# Tuning a minibinder against cytochrome c

Target, a cytochrome c from Alphaproteobacteria: MKRMLILSAVGLLCLGGAANAQGAPEALVKARQAGMILSGNVVGGIKAAIDAGQAPSTQRGAVRGLARWAHTLPDLFPEGTDPDTVDTGAKPAVWTDRAGFNAKAAEFSAAVDRLSQLSQGDDAAAFSAQWATVRAGCQSCHSVYKD

Starting minibinder, 70 residues: DDFDFFDSFEEAEKAARERSGGGPEFEEEDDDTAIYIYPKKDKKDKKKSPYALFERKVDDKTYYSISPYF

Predicted structure:
């Protein structure tokens, strides 16, 4: 049998496997944009609930979801999803200043984690103040890393 | 600020149109909430961003906010 040809065919099939990941850059960017839309809706919904005088505990589920998003967020900006490669409003600084981007993301997720802790209690004033800190974290990242 | 709140749909939509440079891609939900997507019209304009507009009714008051996505 063609012993070297079989090995070559196997090697070719292995090279073909990498193609499954290459449709991912555009899909990933769409997914993180969708996550930003969903998280924006959640942040706005928490504010509406606060302004309506609803207790922090009514927002526990929403804040827990937002925390999961916040902790996932920095992983949604891998190499190959930069504006030179795909259609995105993320600035090149996300990749060229990765440490700064990760520090902003960590500050944001810590702020959301504290909001989640406060949602388990009944201190409405503290919950409202922490919501404002979370919103400022969105802006802090956007001012540096978004077009 | 990018994440903003407004007292009316008209004010929120004006901001979303100005910041995105475009008009909405229509999208609605069945509940007391609606989401409108304002894609970036000129993809080359780095001073614009795509925006979502959120409309939510809580009790007798409607709340409007916008935020970018990227």
């Amino acid at each position: 049998m063609k012993r070297m040809l079989i090995l070559s065919a196997v090697g070719l099939l292995c090279l073909g496997g990498a193609a499954n990941a290459q449709g991912a850059p555009e899909a990933l960017v769409k997914a993180r944009q969708a996550g930003m839309i969903l998280s924006g809706n959640v942040v706005g919904g928490i504010k509406a609930a606060i302004d309506a005088g609803q207790a922090p505990s009514t927002q526990r589920g929403a804040v827990r979801g937002l925390a999961r998003w916040a902790h996932t967020l920095p992983d949604l900006f891998p190499e190959g999803t930069d504006p030179d490669t795909v259609d995105t409003g993320a600035k090149p600084a996300v990749w060229t200043d990765r440490a700064g981007f990760n520090a902003k993301a960590a500050e944001f997720s810590a702020a959301v984690d504290r909001l989640s802790q406060l949602s388990q209690g009944d201190d409405a004033a503290a919950f409202s103040a922490q919501w404002a800190t979370v919103r400022a974290g969105c802006q802090s990242c956007h001012s540096v890393y978004k077009d | 600020d990018d994440f903003d709140f407004f007292d009316s749909f008209e004010e929120a939509e004006k901001a979303a149109r100005e910041r995105s440079g475009g008009g909405p891609e229509f999208e609605e939900e069945d509940d007391d909430t609606a989401i409108y997507i304002y894609p970036k019209k000129d993809k080359k304009d780095k001073k614009k961003s795509p925006y979502a507009l959120f409309e939510r009714k809580v009790d007798d008051k409607t709340y409007y906010s916008i935020s970018p996505y990227f």

The site lay mainly along two helical stretches of the target, Arg32 to Ala52 and Trp131 to Tyr145. Target Gly40, Gly44 and Gly45 offered a shallow surface, Met36, Phe77, Gly89, Ala90 and His142 lined a pocket, and Arg135 and Lys146 supplied positive charge. The binder laid its strands across the helices, with its acidic N terminus near those charges and its last residue, Phe70, in the pocket.

All structures and outcomes here were computed rather than measured, so every effect on binding is a prediction. Each candidate was made by mutating the best binder so far, called the reference, and was compared with it.

## 1. Phe54Leu/Val58Tyr/Tyr63Arg

Phe54Leu/Val58Tyr/Tyr63Arg was predicted to render the binder far less potent, and the reference stood. Binder Phe54 had covered target Ile37, Gly40 and Asn41, while binder Val58 and Tyr63 had met target Ala48, Asp51 and Ala52. The candidate could not be placed reliably on the target, and no single mutation could be blamed.

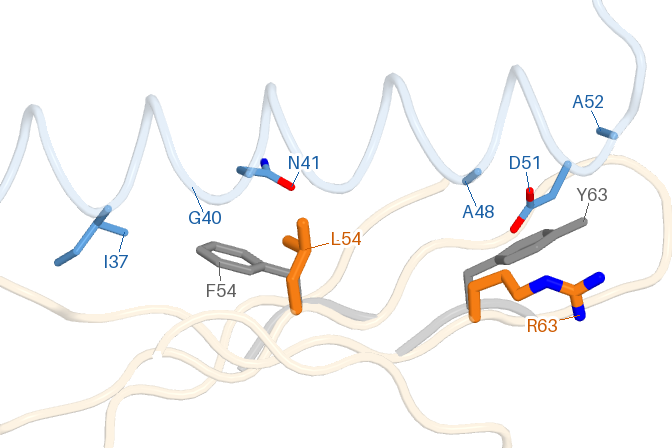
Phe54Leu and Tyr63Arg overlaid on the reference pose, with old side chains gray, new ones orange, and target residues, including Ile37, Asn41 and Asp51, blue. Each close-up shows one of several predicted models, with close polar atoms joined by dashes; only those that persist from model to model count as bonds in the text.

## 2. Asp59Ile

Asp59Ile likely disfavored complex formation severely and was dropped. Binder Asp59 had only grazed target Ala52, so its contacts did not explain why the model found no dependable binding arrangement. Aspartate often suits turns better than branched isoleucine does, so the loop's shape may have suffered.

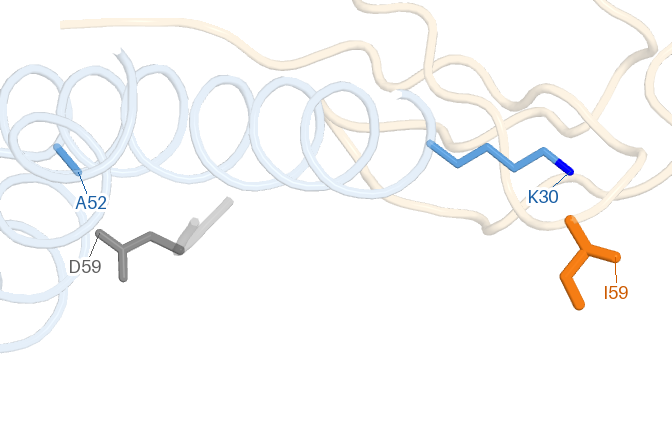
Asp59Ile overlaid on the reference pose, near target Lys30 and Ala52.

## 3. Phe5Tyr/Arg56Tyr/Phe70His

According to the prediction, Phe5Tyr/Arg56Tyr/Phe70His made the binder worse at holding the target, and it was not kept. Binder Tyr5 lost target Gly44 and Trp131, and the smaller, more polar His70 lost target Phe77, Ala90 and His142. Binder Tyr56 preserved hydrogen bonding to target Asn41, but binder Asp1 lost its salt bridge to target Arg135. Any of these losses could have contributed.

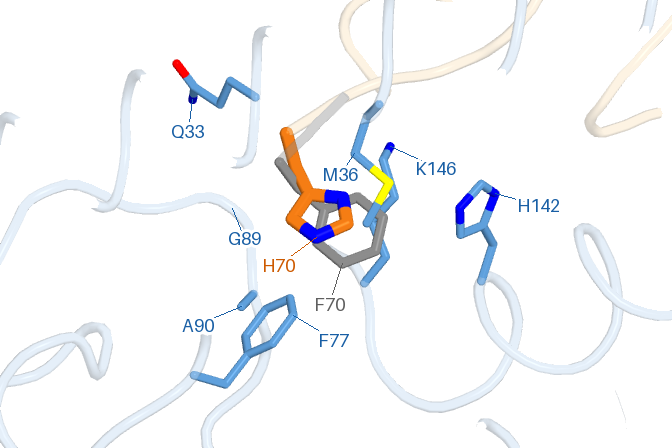
Phe70His among target Met36, Phe77, Gly89 and His142.

## 4. Phe54Met

My reading of the prediction is that Phe54Met weakened binding, so the reference stayed. Methionine still reached target Asn41 but no longer Ile37 or Gly40, and the salt bridge from binder Asp2 to target Lys146 disappeared. A flexible, unbranched side chain may have settled poorly on this shallow surface.

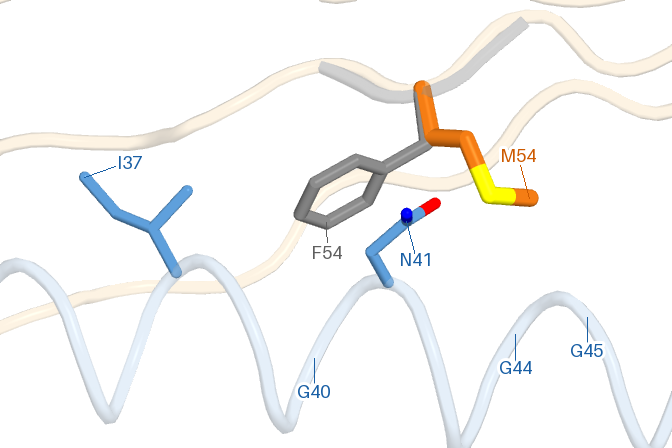
Phe54Met beside target Ile37, Gly40 and Asn41.

## 5. Asp2Arg/Ala52Trp/Phe70Tyr

Relative to the reference, Asp2Arg/Ala52Trp/Phe70Tyr was likely very detrimental to binding and was discarded. No trustworthy complex emerged. Arginine put a positive charge where binder Asp2 had paired with target Lys146, tryptophan added bulk where binder Ala52 had met target Ile37, and tyrosine brought a hydroxyl to the pocket. Their effects could not be separated.

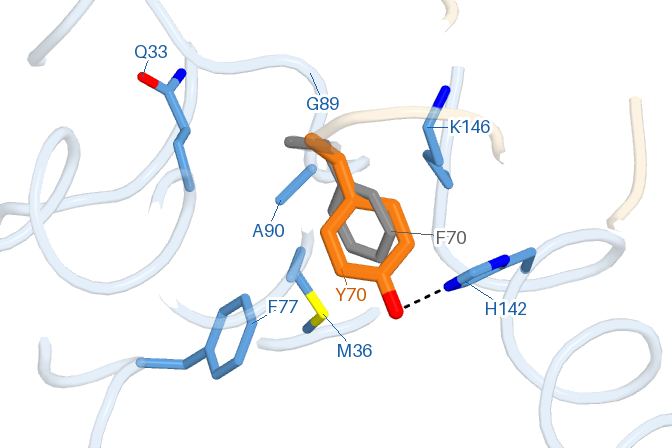
Phe70Tyr with target Met36, Phe77 and His142.

## 6. Asp2Phe

When Asp2Phe was introduced, the modelled complex was far weaker, and aspartate was retained. The ring lay against target Cys138, Gln139 and His142, but the salt bridge to target Lys146 and the backbone hydrogen bond to Gln139 were gone. Neighboring binder Asp1 also lost its bridge to target Arg135. Added packing apparently could not replace charge pairing here.

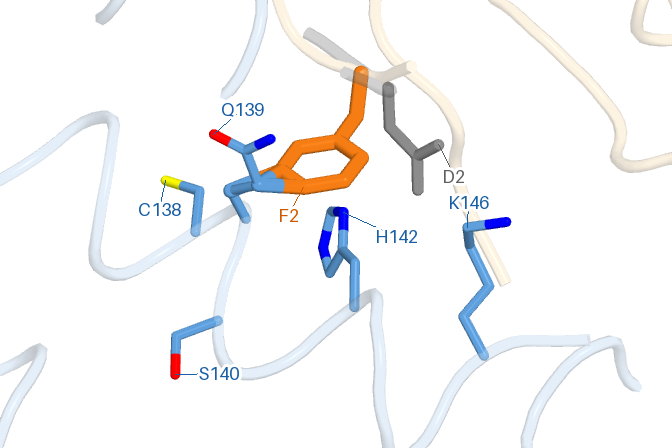
Asp2Phe near target Cys138, Gln139, His142 and Lys146.

## 7. Phe70Trp

Phe70Trp was predicted to render the binder more potent, and this candidate became the reference. Tryptophan kept the pocket packing and reached further, to target Cys141 and Tyr145. It also hydrogen-bonded to target His142, while its backbone exchanged target Arg32 for Thr88 as a partner. The larger indole, which carries a hydrogen-bond donor, probably filled the pocket more completely.

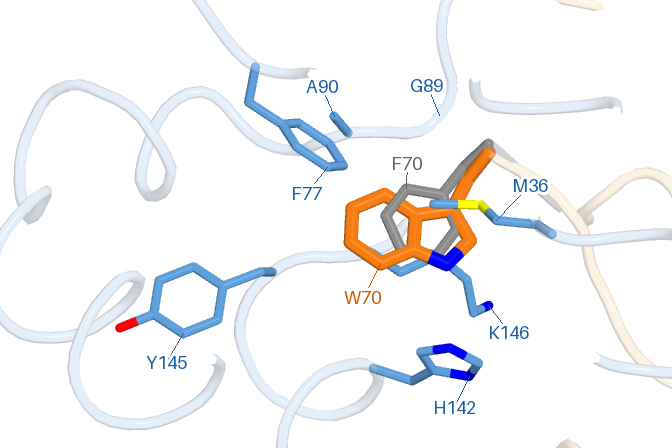
Phe70Trp among target Met36, Phe77, His142 and Tyr145.

## 8. Asp30Gly/Tyr69Phe/Trp70Phe

Asp30Gly/Tyr69Phe/Trp70Phe likely disfavored complex formation and was set aside. Binder position 30 had no lasting contact either way, and Phe69 met target Gln33, Met36 and Ile37 as tyrosine had. Binder Phe70 gave up target Cys141, Tyr145 and the hydrogen bond to His142. Given candidate 7, that reversal was the likeliest cause, although contacts elsewhere also shifted.

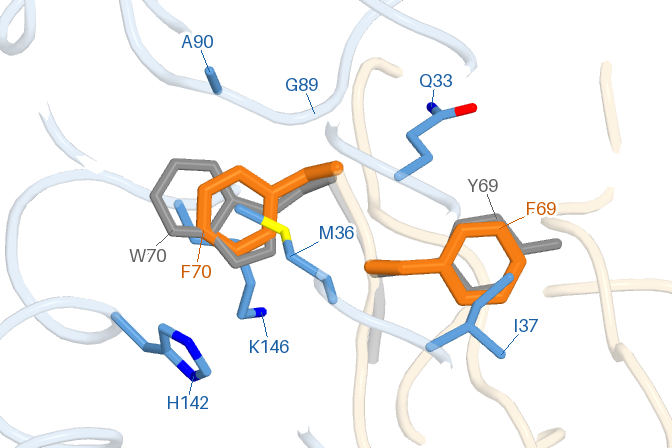
Trp70Phe and Tyr69Phe beside target Gln33, Met36, Ile37 and His142.

## 9. Phe3Tyr/Ser67Leu/Trp70Leu

According to the prediction, Phe3Tyr/Ser67Leu/Trp70Leu made the binder much worse at holding the target, and the reference stood. The candidate's placement was uncertain. Leucine at binder position 70 probably underfilled the pocket, but the effects of Leu67, and of a new hydroxyl where binder Phe3 had covered target Gly40, Val43 and Gly44, remained unknown.

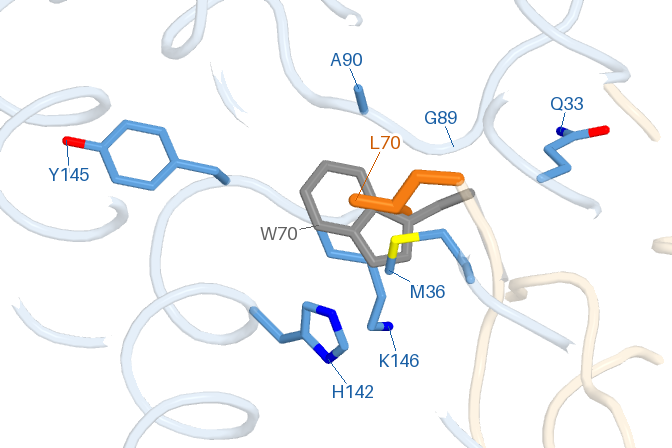
Trp70Leu with target Met36, His142 and Tyr145.

## 10. Trp70Gln

I take the prediction to mean that Trp70Gln greatly weakened binding, so tryptophan stayed. This mutation alone left the model without a credible bound arrangement. Glutamine can form hydrogen bonds but lacks a broad nonpolar face, which suggested that the ring's fit against target Met36, Phe77 and Tyr145 mattered.

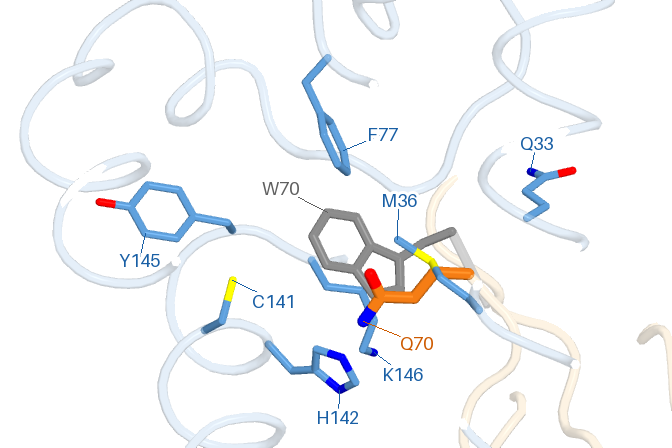
Trp70Gln overlaid on the reference pose, among target Met36, Phe77, Cys141 and Tyr145.

## 11. Glu11Asp/Glu28Phe/Ser67Phe

Glu11Asp/Glu28Phe/Ser67Phe was likely beneficial for binding relative to the reference, and all three mutations were carried forward. Binder Ser67 had only brushed target Gly40, whereas Phe67 rested against target Met36, Gly40, Cys138 and His142. Glycine leaves room for a ring to lie close to a helix. Binder Asp11 made no persistent contact and Phe28 scarcely reached target Arg3, so Phe67 was a plausible contributor, though it was not tested alone.

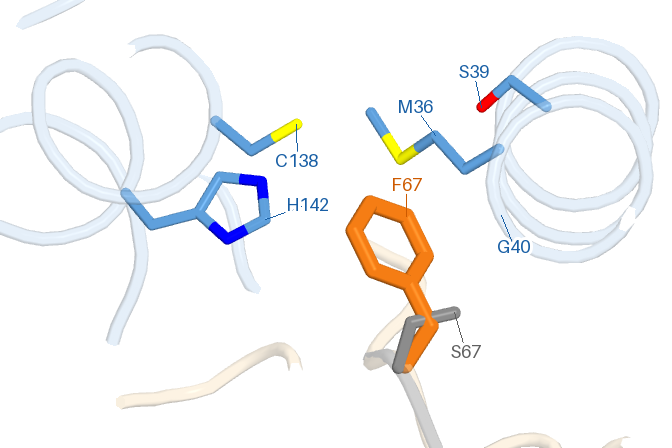
Ser67Phe beside target Met36, Gly40, Cys138 and His142.

## 12. Phe26Tyr/Val58Asp/Tyr63Asp

With Phe26Tyr/Val58Asp/Tyr63Asp introduced, the predicted complex was far weaker, and the candidate was dropped. Its new contacts could not be trusted. Binder Val58 and Tyr63 had covered target Ala52, Ala48 and Asp51, so the aspartates may have sacrificed nonpolar contact and repelled Asp51. Changing binder Phe26, which had touched target Ile6, could also have mattered.

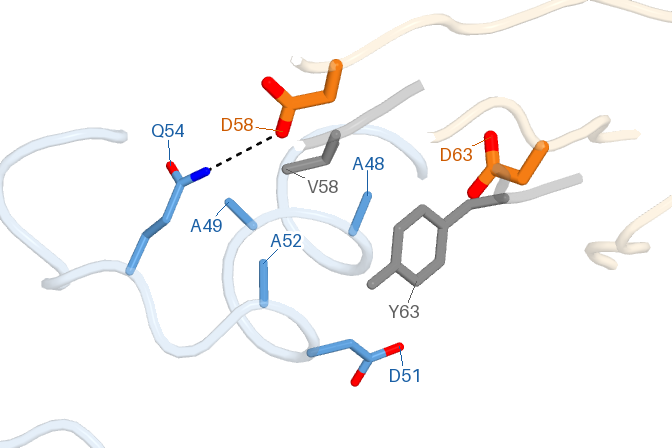
Tyr63Asp and Val58Asp near target Ala48, Asp51 and Ala52.

## 13. Glu27Lys/Ile37Leu/Phe54Leu

Glu27Lys/Ile37Leu/Phe54Leu rendered the binder more potent in the model and gave the new reference. Binder Lys27 had no regular partner, and binder Leu37 kept the contact with target Ile37. Binder Leu54 held target Asn41 and traded target Ile37 and Gly40 for Gly44.

Among other shifts, binder Ile35 gained target Asn41 and binder Arg56 gained target Ala48, while binder Asp4 lost its salt bridge to target Arg135. The sheet may have settled differently, but no single mutation earned the credit. Phe54Leu had also appeared in candidate 1, a reminder that a losing combination does not rule out each of its parts.

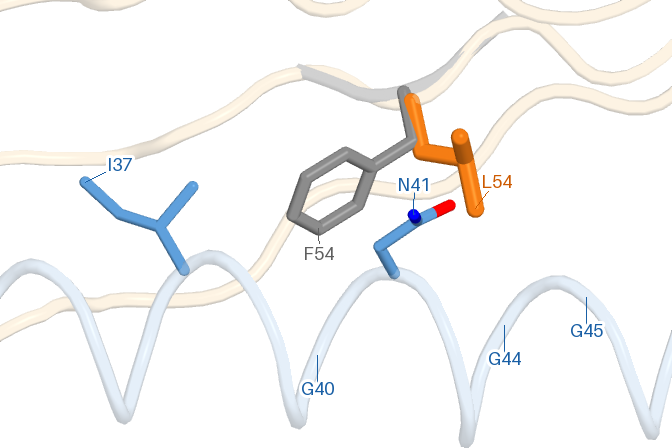
Phe54Leu beside target Ile37, Gly40, Asn41 and Gly44.

## 14. Ser49Gln/Arg56Thr/Trp70Leu

Ser49Gln/Arg56Thr/Trp70Leu likely disfavored complex formation strongly and was not adopted. The model could not settle on a binding mode. Binder Ser49 had hydrogen-bonded to target Lys146 and Asp147, and binder Arg56 to target Asn41, so polar contacts were put at risk just as the pocket lost its tryptophan.

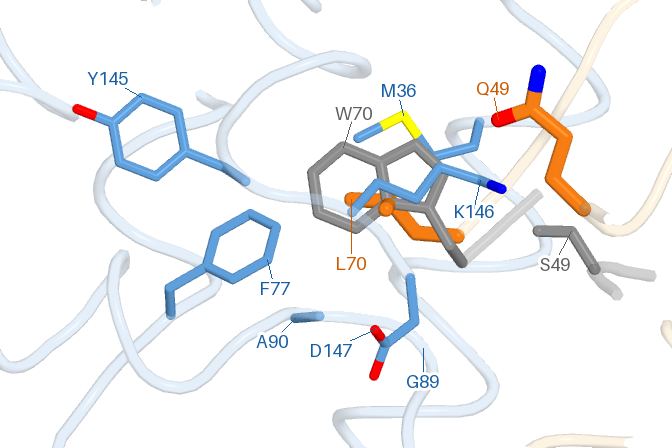
Trp70Leu and Ser49Gln with target Met36, Phe77, Lys146 and Asp147.

## 15. Ser65Val

According to the prediction, Ser65Val made the binder worse at holding the target, so serine remained. Both residues merely skimmed target Gly44. Nearby, target Arg135 gained contacts with binder Phe3 and Asp4 and lost binder Phe5. These changes did not clearly explain the result.

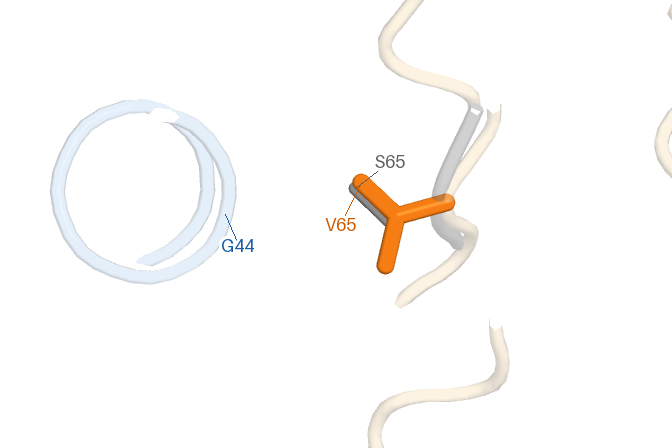
Ser65Val beside target Gly44.

## 16. Phe67Met

My expectation from the model is that Phe67Met weakened binding, and it was not kept. In the reference, binder Phe67 now spanned target Ile37, Gly40 and Asn41, whereas methionine reached only Gly40. Binder Ile35 and Arg56 also lost their recently gained packing, despite some gains elsewhere. This single mutation supported the idea that a broad, flat ring suited the position.

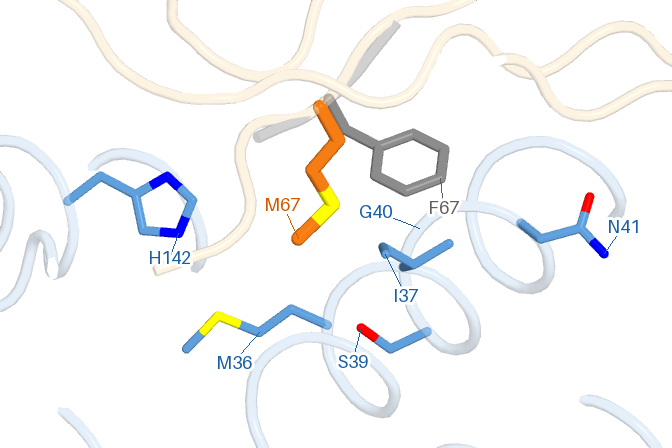
Phe67Met near target Ile37, Gly40 and Asn41.

## 17. Asp2His/Leu37Phe/Trp70Arg

Compared with the reference, Asp2His/Leu37Phe/Trp70Arg was likely highly detrimental to binding and was discarded. No reliable docked structure resulted. The candidate removed the acid facing target Lys146, enlarged the residue facing target Ile37, and offered a charge to a largely nonpolar pocket. Candidates 6 and 10 made binder positions 2 and 70 reasonable suspects.

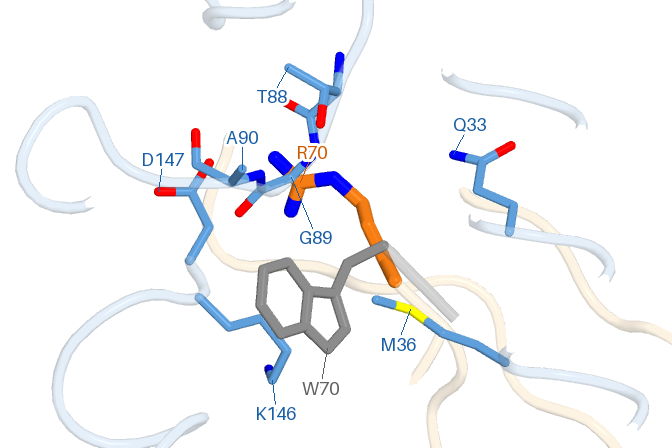
Trp70Arg overlaid on the reference pose, near target Met36, Thr88, Gly89 and Lys146.

## 18. Lys43Met

When Lys43Met was introduced, the modelled complex was about as tight as before, and the reference was retained. Methionine still touched target Asp87 but could not form lysine's salt bridge. That bridge apparently contributed little, as is common for charge pairs between loops, where water competes for both partners.

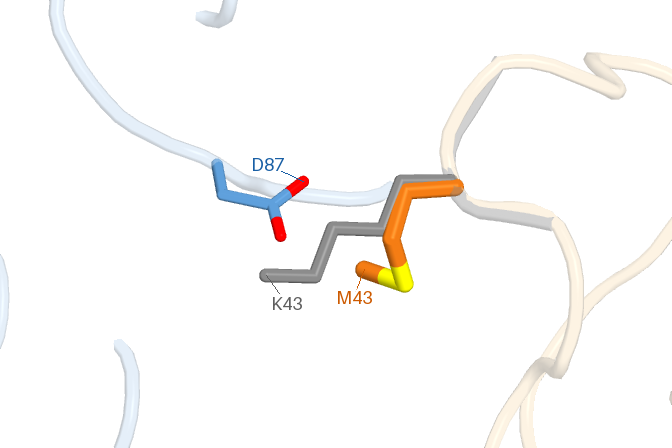
Lys43Met beside target Asp87.

## The final design and what the target wants

The best design overall was candidate 13: DDFDFFDSFEDAEKAARERSGGGPEFKFEDDDTAIYLYPKKDKKDKKKSPYALLERKVDDKTYYSIFPYW

It carried Glu11Asp/Glu27Lys/Glu28Phe/Ile37Leu/Phe54Leu/Ser67Phe/Phe70Trp. It was predicted to bind far better than the starting design, and its interface was modelled with confidence.

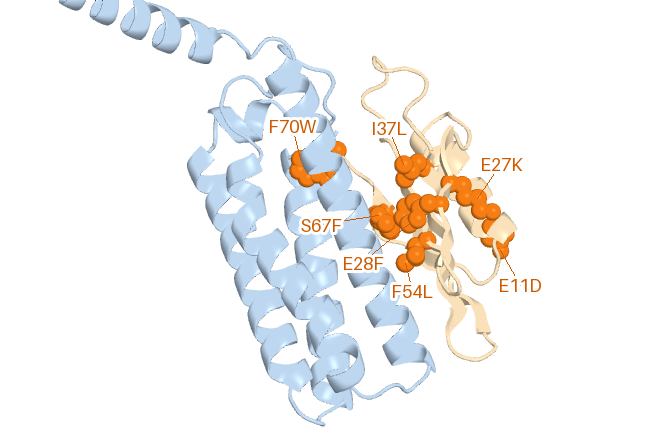
The whole final complex, with the target pale blue, the binder pale orange, and side chains that differ from the start as orange spheres.

Most clearly, the predictions favored tryptophan at binder position 70, filling the pocket around target Met36, Phe77 and Tyr145 and hydrogen-bonding to His142. Phenylalanine did less well, glutamine far less, and every combination carrying another residue there lost ground. They also favored an acidic binder N terminus, with Asp2 facing target Lys146 and Asp1 facing target Arg135, although Asp1 was never varied. The salt bridge from binder Lys43 appeared dispensable.

Along the target's glycine-rich helix, the predictions favored phenylalanine over methionine at binder position 67, and accepted phenylalanine or leucine at 54. Binder Phe3, Phe5, Arg56, Val58 and Tyr63 completed this surface with mostly nonpolar packing and a hydrogen bond to target Asn41. They were changed only in combinations, so their individual requirements remained uncertain.

The binder changes to avoid, on these predictions, were smaller or charged residues at 70, loss of the acid at 2, methionine at 54 or 67, and probably acids near target Asp51. Isoleucine at 59 and valine at 65 were also disfavored, even though the aspartate and serine they replaced made little contact with the target.